# Designing an antibody Fv against a rhodanese-like domain from Hexamita inflata

Target sequence: MMQMFSPSSLIIDVRDHDYGLGGCIQNAIHIPHFYPQKIINRVNNSPFIFIYVYCQCGLNRSVKIANILRENCFGKEIFVIEGGFTQFSDEFRQFIV

Starting Fv, numbered sequentially along each chain: VH: QVQLQQSGAELVKPGASVKLSCKASGYAAGGSYSYWVKQRPGQGLEWIGEINTHTGETNFNEKFKSKATLTVDKSSSTAYMQLSSLTSEDSAVYYCTRGDMFAYWGQGTLVTVSA VL: DIQMTQSPASLSVSVGETVTITCRASENIGLNLAWYQQKQGKSPQLLVYAIFMLADGVPSRFSGSGSGTQYSLKINSLQSEDFGSYYCQHHDENTYTFGGGTKLEIK

This is the structural model for those sequences.
Amino acid sequence: MMQMFSPSSLIIDVRDHDYGLGGCIQNAIHIPHFYPQKIINRVNNSPFIFIYVYCQCGLNRSVKIANILRENCFGKEIFVIEGGFTQFSDEFRQFIV
Amino acid sequence: QVQLQQSGAELVKPGASVKLSCKASGYAAGGSYSYWVKQRPGQGLEWIGEINTHTGETNFNEKFKSKATLTVDKSSSTAYMQLSSLTSEDSAVYYCTRGDMFAYWGQGTLVTVSA
Amino acid sequence: DIQMTQSPASLSVSVGETVTITCRASENIGLNLAWYQQKQGKSPQLLVYAIFMLADGVPSRFSGSGSGTQYSLKINSLQSEDFGSYYCQHHDENTYTFGGGTKLEIK
Repeated sequence: MMQMFSPSSLIIDVRDHDYGLGGCIQNAIHIPHFYPQKIINRVNNSPFIFIYVYCQCGLNRSVKIANILRENCFGKEIFVIEGGFTQFSDEFRQFIV
Repeated sequence: QVQLQQSGAELVKPGASVKLSCKASGYAAGGSYSYWVKQRPGQGLEWIGEINTHTGETNFNEKFKSKATLTVDKSSSTAYMQLSSLTSEDSAVYYCTRGDMFAYWGQGTLVTVSA
Repeated sequence: DIQMTQSPASLSVSVGETVTITCRASENIGLNLAWYQQKQGKSPQLLVYAIFMLADGVPSRFSGSGSGTQYSLKINSLQSEDFGSYYCQHHDENTYTFGGGTKLEIK
């Protein structure tokens, strides 16, 4: 089982208008990138240690949110899913819902 | 690209009701909510309320709870706002919006309440 | 309920000047602060969200800042297309509150 699907991991889909295009990563929660305070609160109020953030392409929205989380969420390891949903779904079809 | 087309201007008498429409098109859904905003001539913006376009659940600014009624027609992707018991205070432009952070705005509908 | 006090109410400025508009919240609102621009005769448009994040297509001459209860929108080297009204907005899960607005007019 990949680390991102472990009980210690939280996956956050930060897509907005494009949320759900091609599906979603299994177990991801959805909080659009417009609401960083809501994301910070969710991460800080959770027991999860590893936080995975993704948008569609992995180049903009998810990177910006990850940087905000690194500055505001202590004791957490923050990861951006490389290539975003598009690359992940091409490589790991079995984990798309 | 989301486009919101609002119904045309209304000239109505005090005490009457009016029903405004907002049709959404060209849209892959991000947000589930339709919002309404009031702007009186030369004045600022006021949020009226919101409706979940999937469930029909509503939430209102307290100032507008007895004034506005929100509904949706899912089959036509059209949201409606009815304003009741109109007074001169209700003369304004009314905007519909969609998307997170009011990302998409209609062109506005002018309502003029005149005796 | 959160109250948003925006200042100034209006401002006469020339193209090329730097403008700062302020917004005060009645309590700490965290990152829940946005700015909207309304050009003359047009619908409002989202300009800035989460205090400092520019919406898509917004020029880099716009910047947002602030924390706690005090927030600012800055326009460096004002352009002719920037004239119009600006509104701050507080949002939470259940309510949306706009500031009173600031009208930017040609001097």

All structures and binding outcomes here are computed predictions, and none has been measured in an assay.

## Heavy A29S and light Y49F

Heavy A29, in CDR-H1, grazes target H17, while the framework residue light Y49 rests against target H33 and F34 and hydrogen-bonds to H33. Predicted binding improves, and this design becomes the baseline. Heavy S29 makes no lasting contact, and light F49 keeps the packing without the hydrogen bond. The ring may therefore matter more than its hydroxyl, although either edit could supply the gain.

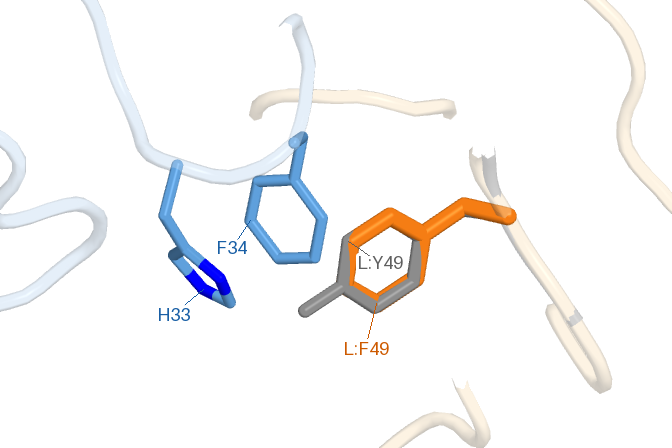
Light Y49F beside target H33 and F34, with the old side chain gray, the new one orange and target residues blue. The close-ups each come from a single predicted structure, whose polar contacts are dashed; some don't hold up in repeat predictions, and the text doesn't count them.

## Heavy D100H and light F52Y

Heavy D100, in CDR-H3, lies against target P32, F34 and Y35 and hydrogen-bonds to Y35. Light F52 brushes target I68. The design is predicted to bind worse and is set aside. Both new residues keep these contacts, and heavy S29 gains a hydrogen bond to the backbone of target H17, so the contacts do not explain the loss.

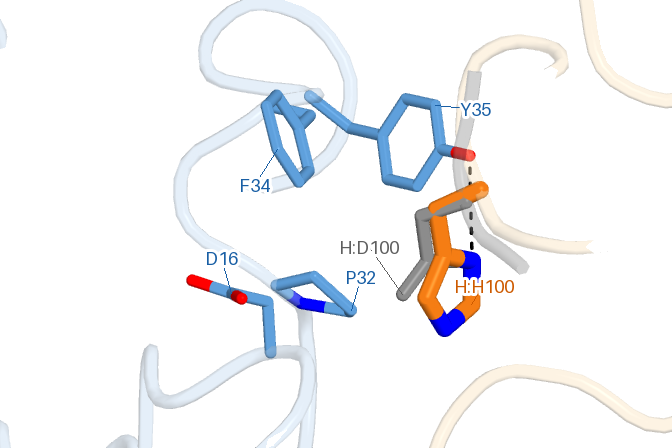
Heavy D100H with target D16, P32, F34 and Y35.

## Heavy M101G and light F49L

Heavy M101 covers target F34 and Y35 and forms a backbone hydrogen bond with Y35, while light F49 meets target H33 and F34. The pair is predicted to be severely damaging, and no reliable complex emerges. Removing the methionine side chain and the phenyl ring together probably strips much of the nonpolar cover from target F34.

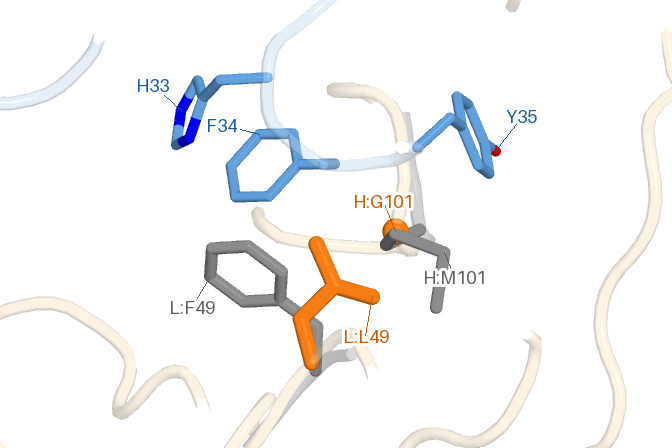
Heavy M101G and light F49L with target H33, F34 and Y35.

## Heavy Y27H and light N32R

Heavy Y27 just reaches target L21, and light N32 sits against target Q37. Predicted binding is reduced. Heavy H27 has no persistent contact, and light R32 still meets target Q37. The longer, charged arginine may be a poor fit near target K38, but its effect cannot be separated from the heavy edit.

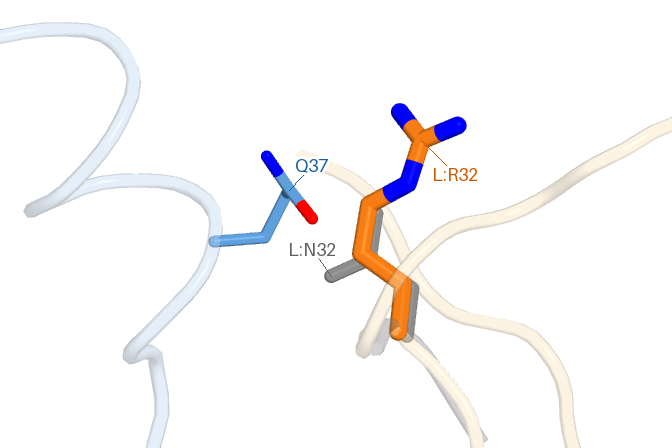
Light N32R beside target Q37.

## Heavy Y27H and light A50Y

The edit at heavy Y27, on the fringe of target L21, now accompanies one at light A50, which lies against target P36. This design is predicted to bind much worse, and its placement on the target is uncertain. Since heavy Y27H also appears in the preceding, milder loss, the likelier cause is a tyrosine too bulky for the alanine's space.

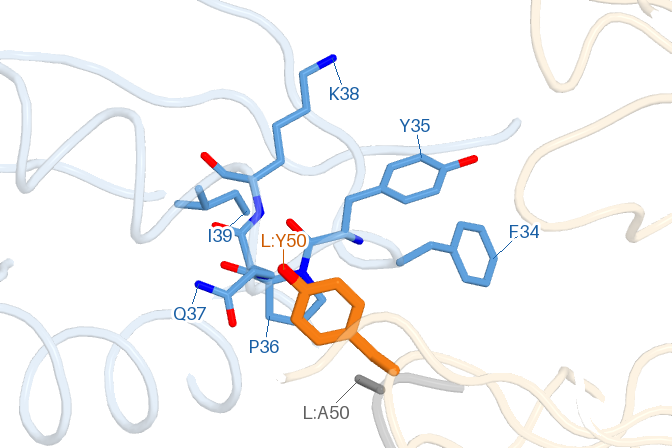
Light A50Y laid onto the baseline's pose, with target residues F34 to I39.

## Heavy D100N and light F52P

These edits replace heavy D100, the hydrogen-bond partner of target Y35, and light F52, at the edge of target I68. Predicted binding falls sharply, with no dependable pose. Asparagine keeps the shape of aspartate but loses its charge, and proline may distort CDR-L2, so either could be responsible.

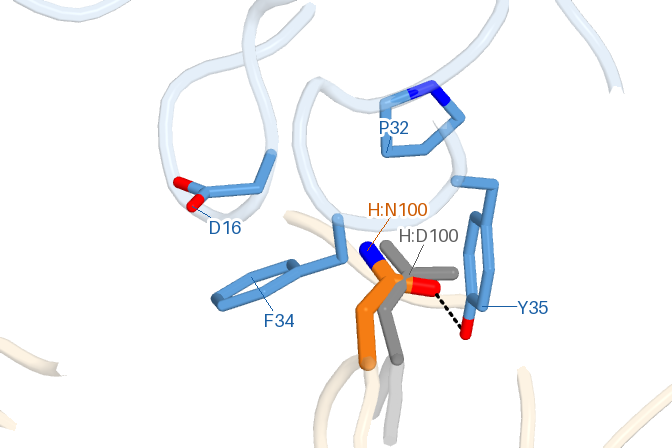
Heavy D100N with target D16, P32, F34 and Y35.

## Heavy A103L and light G30L

Heavy A103 has no regular contact with the target, and light G30 only skims target Q37. The pair is predicted to be advantageous and is carried into the baseline. Heavy L103 now just reaches target F34, and light L30 settles against target Q37. Both plausibly add buried surface at the margin of the interface.

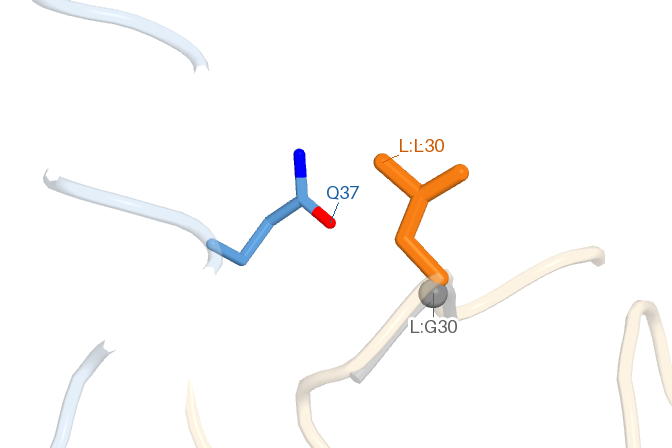
Light G30L beside target Q37.

## Light L30H and light H91L

Light L30 contacts target Q37, and light H91, in CDR-L3, contacts target Y35. The resulting design is predicted to bind worse, so the baseline stands. Each replacement keeps its partner, which leaves the cause unclear. A flat imidazole may suit the ring of target Y35 better than leucine does.

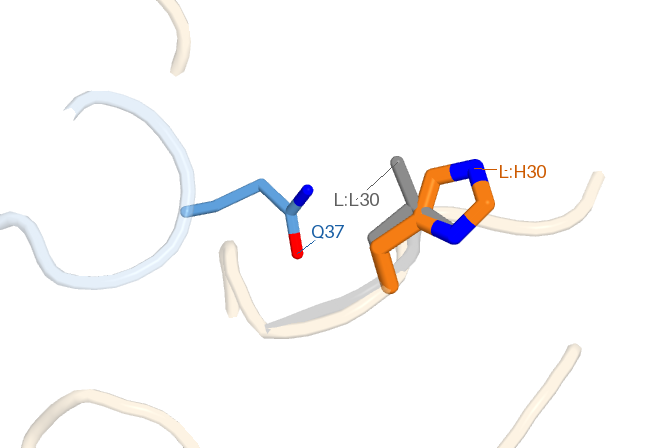
Light L30H beside target Q37.

## Heavy M101R and light L31T

Heavy M101 lies on target F34 and Y35, and light L31 on target P36 and Q37. They form backbone hydrogen bonds with target Y35 and Q37, respectively. Predicted binding is greatly reduced, and no trustworthy pose is found. Putting a charge and a short polar group in place of two hydrophobic side chains probably weakens the packing around those bonds.

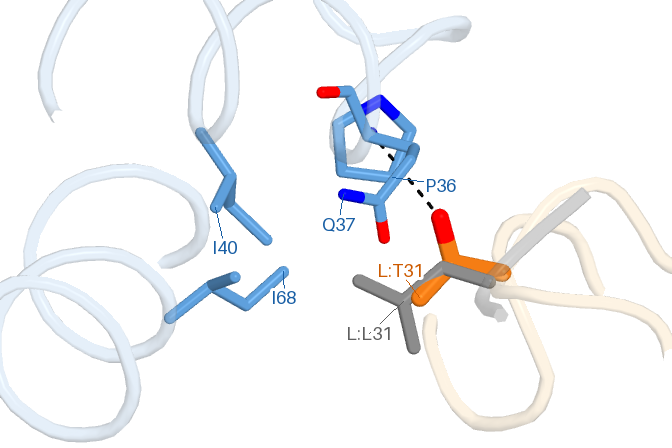
Light L31T with target P36, Q37, I40 and I68.

## Heavy D100Q and light L30V

Heavy D100 engages target P32, F34 and Y35, while light L30 leans on target Q37. The edits are predicted to be highly damaging, leaving the binding mode unresolved. Glutamine is longer than aspartate and neutral, and valine is shorter than leucine, so the fit may suffer at either site.

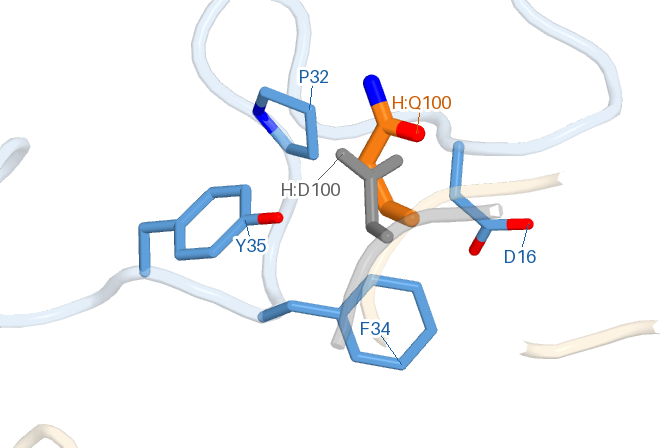
Heavy D100Q with target D16, P32, F34 and Y35.

## Light M53L and light E93D

Light M53 rests on the helical target residues K64 and I68, and light E93 makes glancing contact with target K38. This design is predicted to bind better and becomes the baseline. Light L53 touches target P36, K64 and I68 only lightly, and light D93 remains marginally in contact with K38. These contacts offer no clear explanation, though shorter side chains of similar chemistry may lose less freedom on binding.

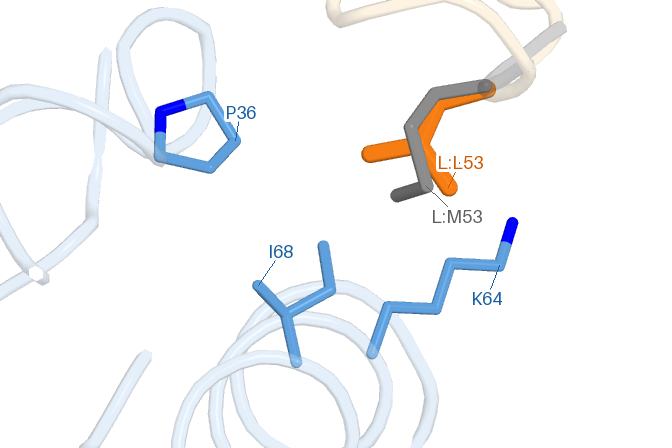
Light M53L with target P36, K64 and I68.

## Heavy L103Y and light F52I

Heavy L103 grazes target F34, and light F52 now sits firmly against target I68. Predicted binding is reduced. Heavy Y103 makes fuller contact with target F34, but light I52 loses hold of the target. The contact lost at I68 may outweigh the one gained.

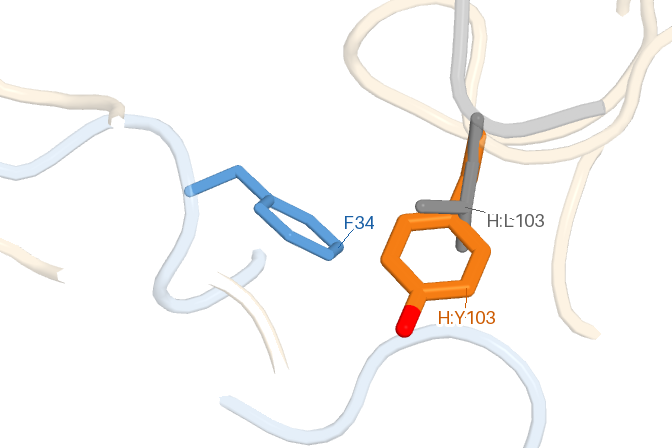
Heavy L103Y beside target F34.

## Light L30I and light F49W

Light L30 adjoins target Q37, and light F49 adjoins target H33 and F34. The design is predicted to bind far worse. Light I30 keeps its contact and light W49 extends to target P36, while heavy L103 and Y104 pack against target F34 and H17, respectively. However, light L31 loses its backbone hydrogen bond to target Q37, light N32 leaves Q37, and light F52 leaves target I68. The large indole may push the light-chain loops out of place.

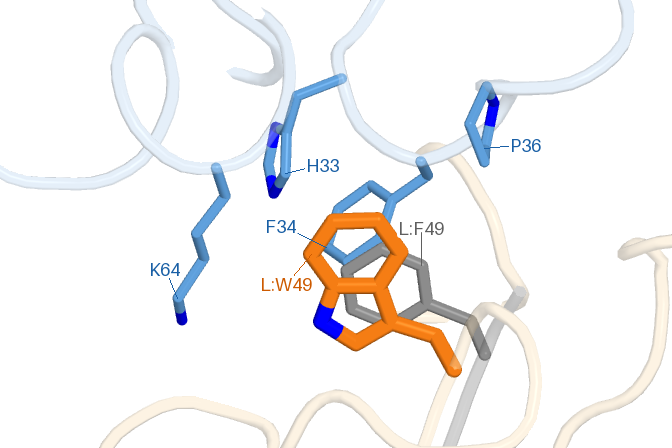
Light F49W with target H33, F34, P36 and K64.

## Heavy Y27H and heavy L103S

Heavy Y27 has no stable target contact in this baseline, and heavy L103 brushes target F34. Together the edits are predicted to be damaging. Neither new residue contacts the target consistently. Serine may give up useful hydrophobic cover, though heavy Y27H, present in earlier losses too, could carry a cost of its own.

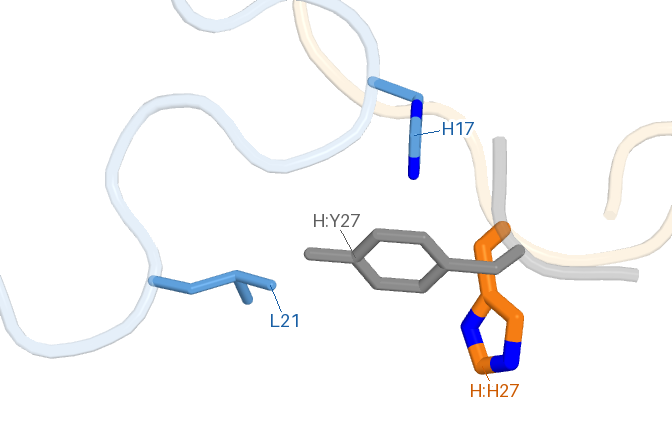
Heavy Y27H with target H17 and L21.

## Heavy D100V and light D93Y

Heavy D100 hydrogen-bonds to target Y35, and light D93 just touches target K38. Predicted binding drops steeply. Light Y93 gains packing against target Y35 and K38 and a hydrogen bond to the K38 backbone. Heavy V100 keeps its packing, but both it and heavy M101 lack hydrogen bonds to target Y35. The added contacts apparently cannot replace those bonds or the acidic groups.

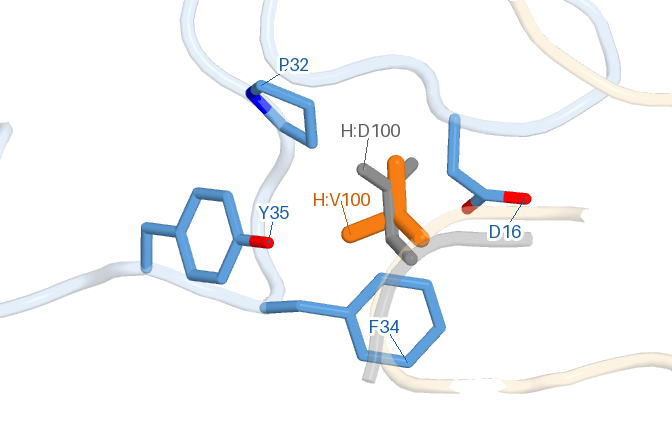
Heavy D100V with target D16, P32, F34 and Y35.

## Heavy D100P and light F49Y

Heavy D100 spans target P32, F34 and Y35, and light F49 lies against target H33 and F34. A large reduction in binding is predicted. Light Y49 recovers its hydrogen bond to target H33 and heavy L103 closes on target F34, but heavy P100 loses both target P32 and the hydrogen bond to Y35. Proline is the likelier cause, since the starting design accommodates light Y49.

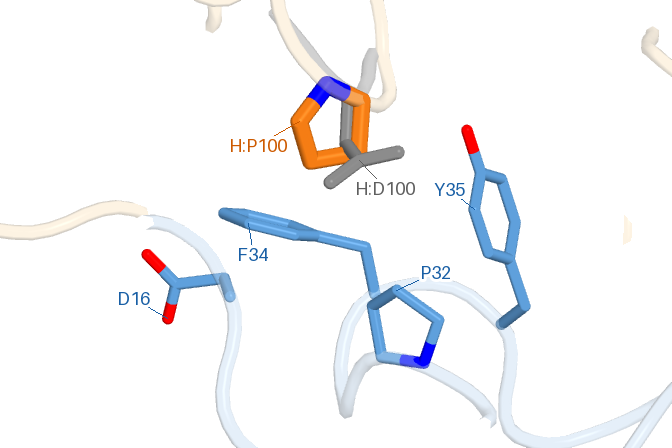
Heavy D100P with target D16, P32, F34 and Y35.

## Light L53G and light H91S

Light L53 skims target P36, K64 and I68, while light H91 rests on target Y35. The pair is predicted to be strongly damaging and is not kept. Neither small replacement maintains a contact, and light L46 also parts from target F34. Removing this much bulk probably loosens the light chain's fit.

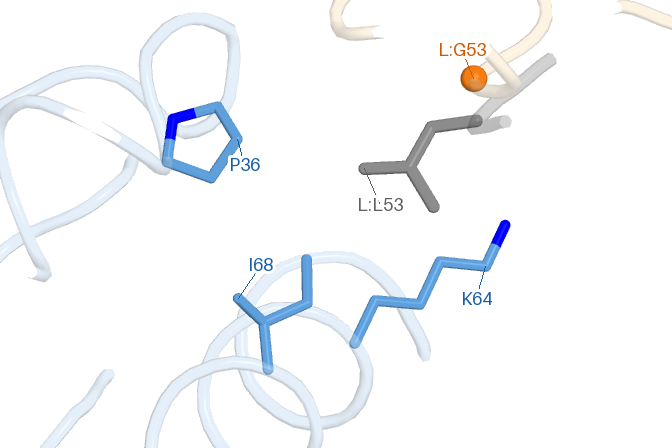
Light L53G with target P36, K64 and I68.

## The final design and what the target favors

The best design carries heavy A29S and A103L with light G30L, Y49F, M53L and E93D. It is predicted to bind far better than the starting Fv, with a confidently modelled interface.

Final sequence: VH: QVQLQQSGAELVKPGASVKLSCKASGYASGGSYSYWVKQRPGQGLEWIGEINTHTGETNFNEKFKSKATLTVDKSSSTAYMQLSSLTSEDSAVYYCTRGDMFLYWGQGTLVTVSA VL: DIQMTQSPASLSVSVGETVTITCRASENILLNLAWYQQKQGKSPQLLVFAIFLLADGVPSRFSGSGSGTQYSLKINSLQSEDFGSYYCQHHDDNTYTFGGGTKLEIK

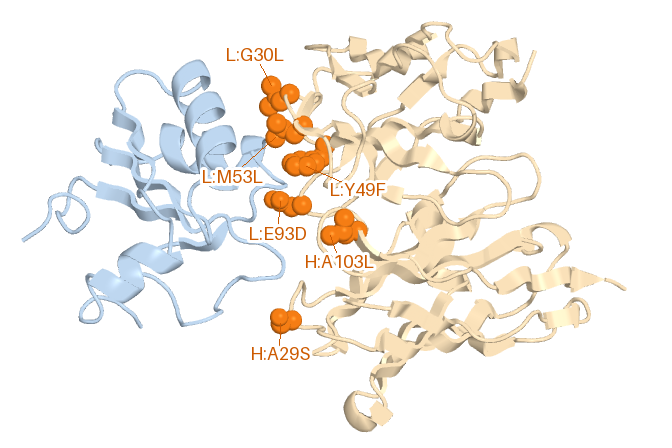
The final complex, with the target pale blue, the binder pale orange and side chains that differ from the start as orange spheres.

The predictions favor a binder that encloses target P32 to Q37, above all the rings of F34 and Y35. Heavy D100 and M101 carry this interface, combining a short acid and a flexible hydrophobic side chain with hydrogen bonds to target Y35. Light L46 and F49 add nonpolar cover on target F34, and the light H91 ring supports target Y35. Target P36 appears to suit a small residue at light 50, with light L30, L31 and N32 gathered around target Q37 and L31 providing a backbone hydrogen bond. At the margins, the predictions favor phenylalanine at light 52 against target I68, leucine at light 53 and heavy 103, and aspartate at light 93 near target K38.

The predictions disfavor replacing heavy D100 or M101, crowding light 49 or 50, and shrinking hydrophobic or ring-bearing contacts to glycine or serine. Extra contacts do not appear to compensate for lost hydrogen bonds to target Y35 or Q37. Because every edit is made as one of a pair, these preferences for individual positions remain inferences.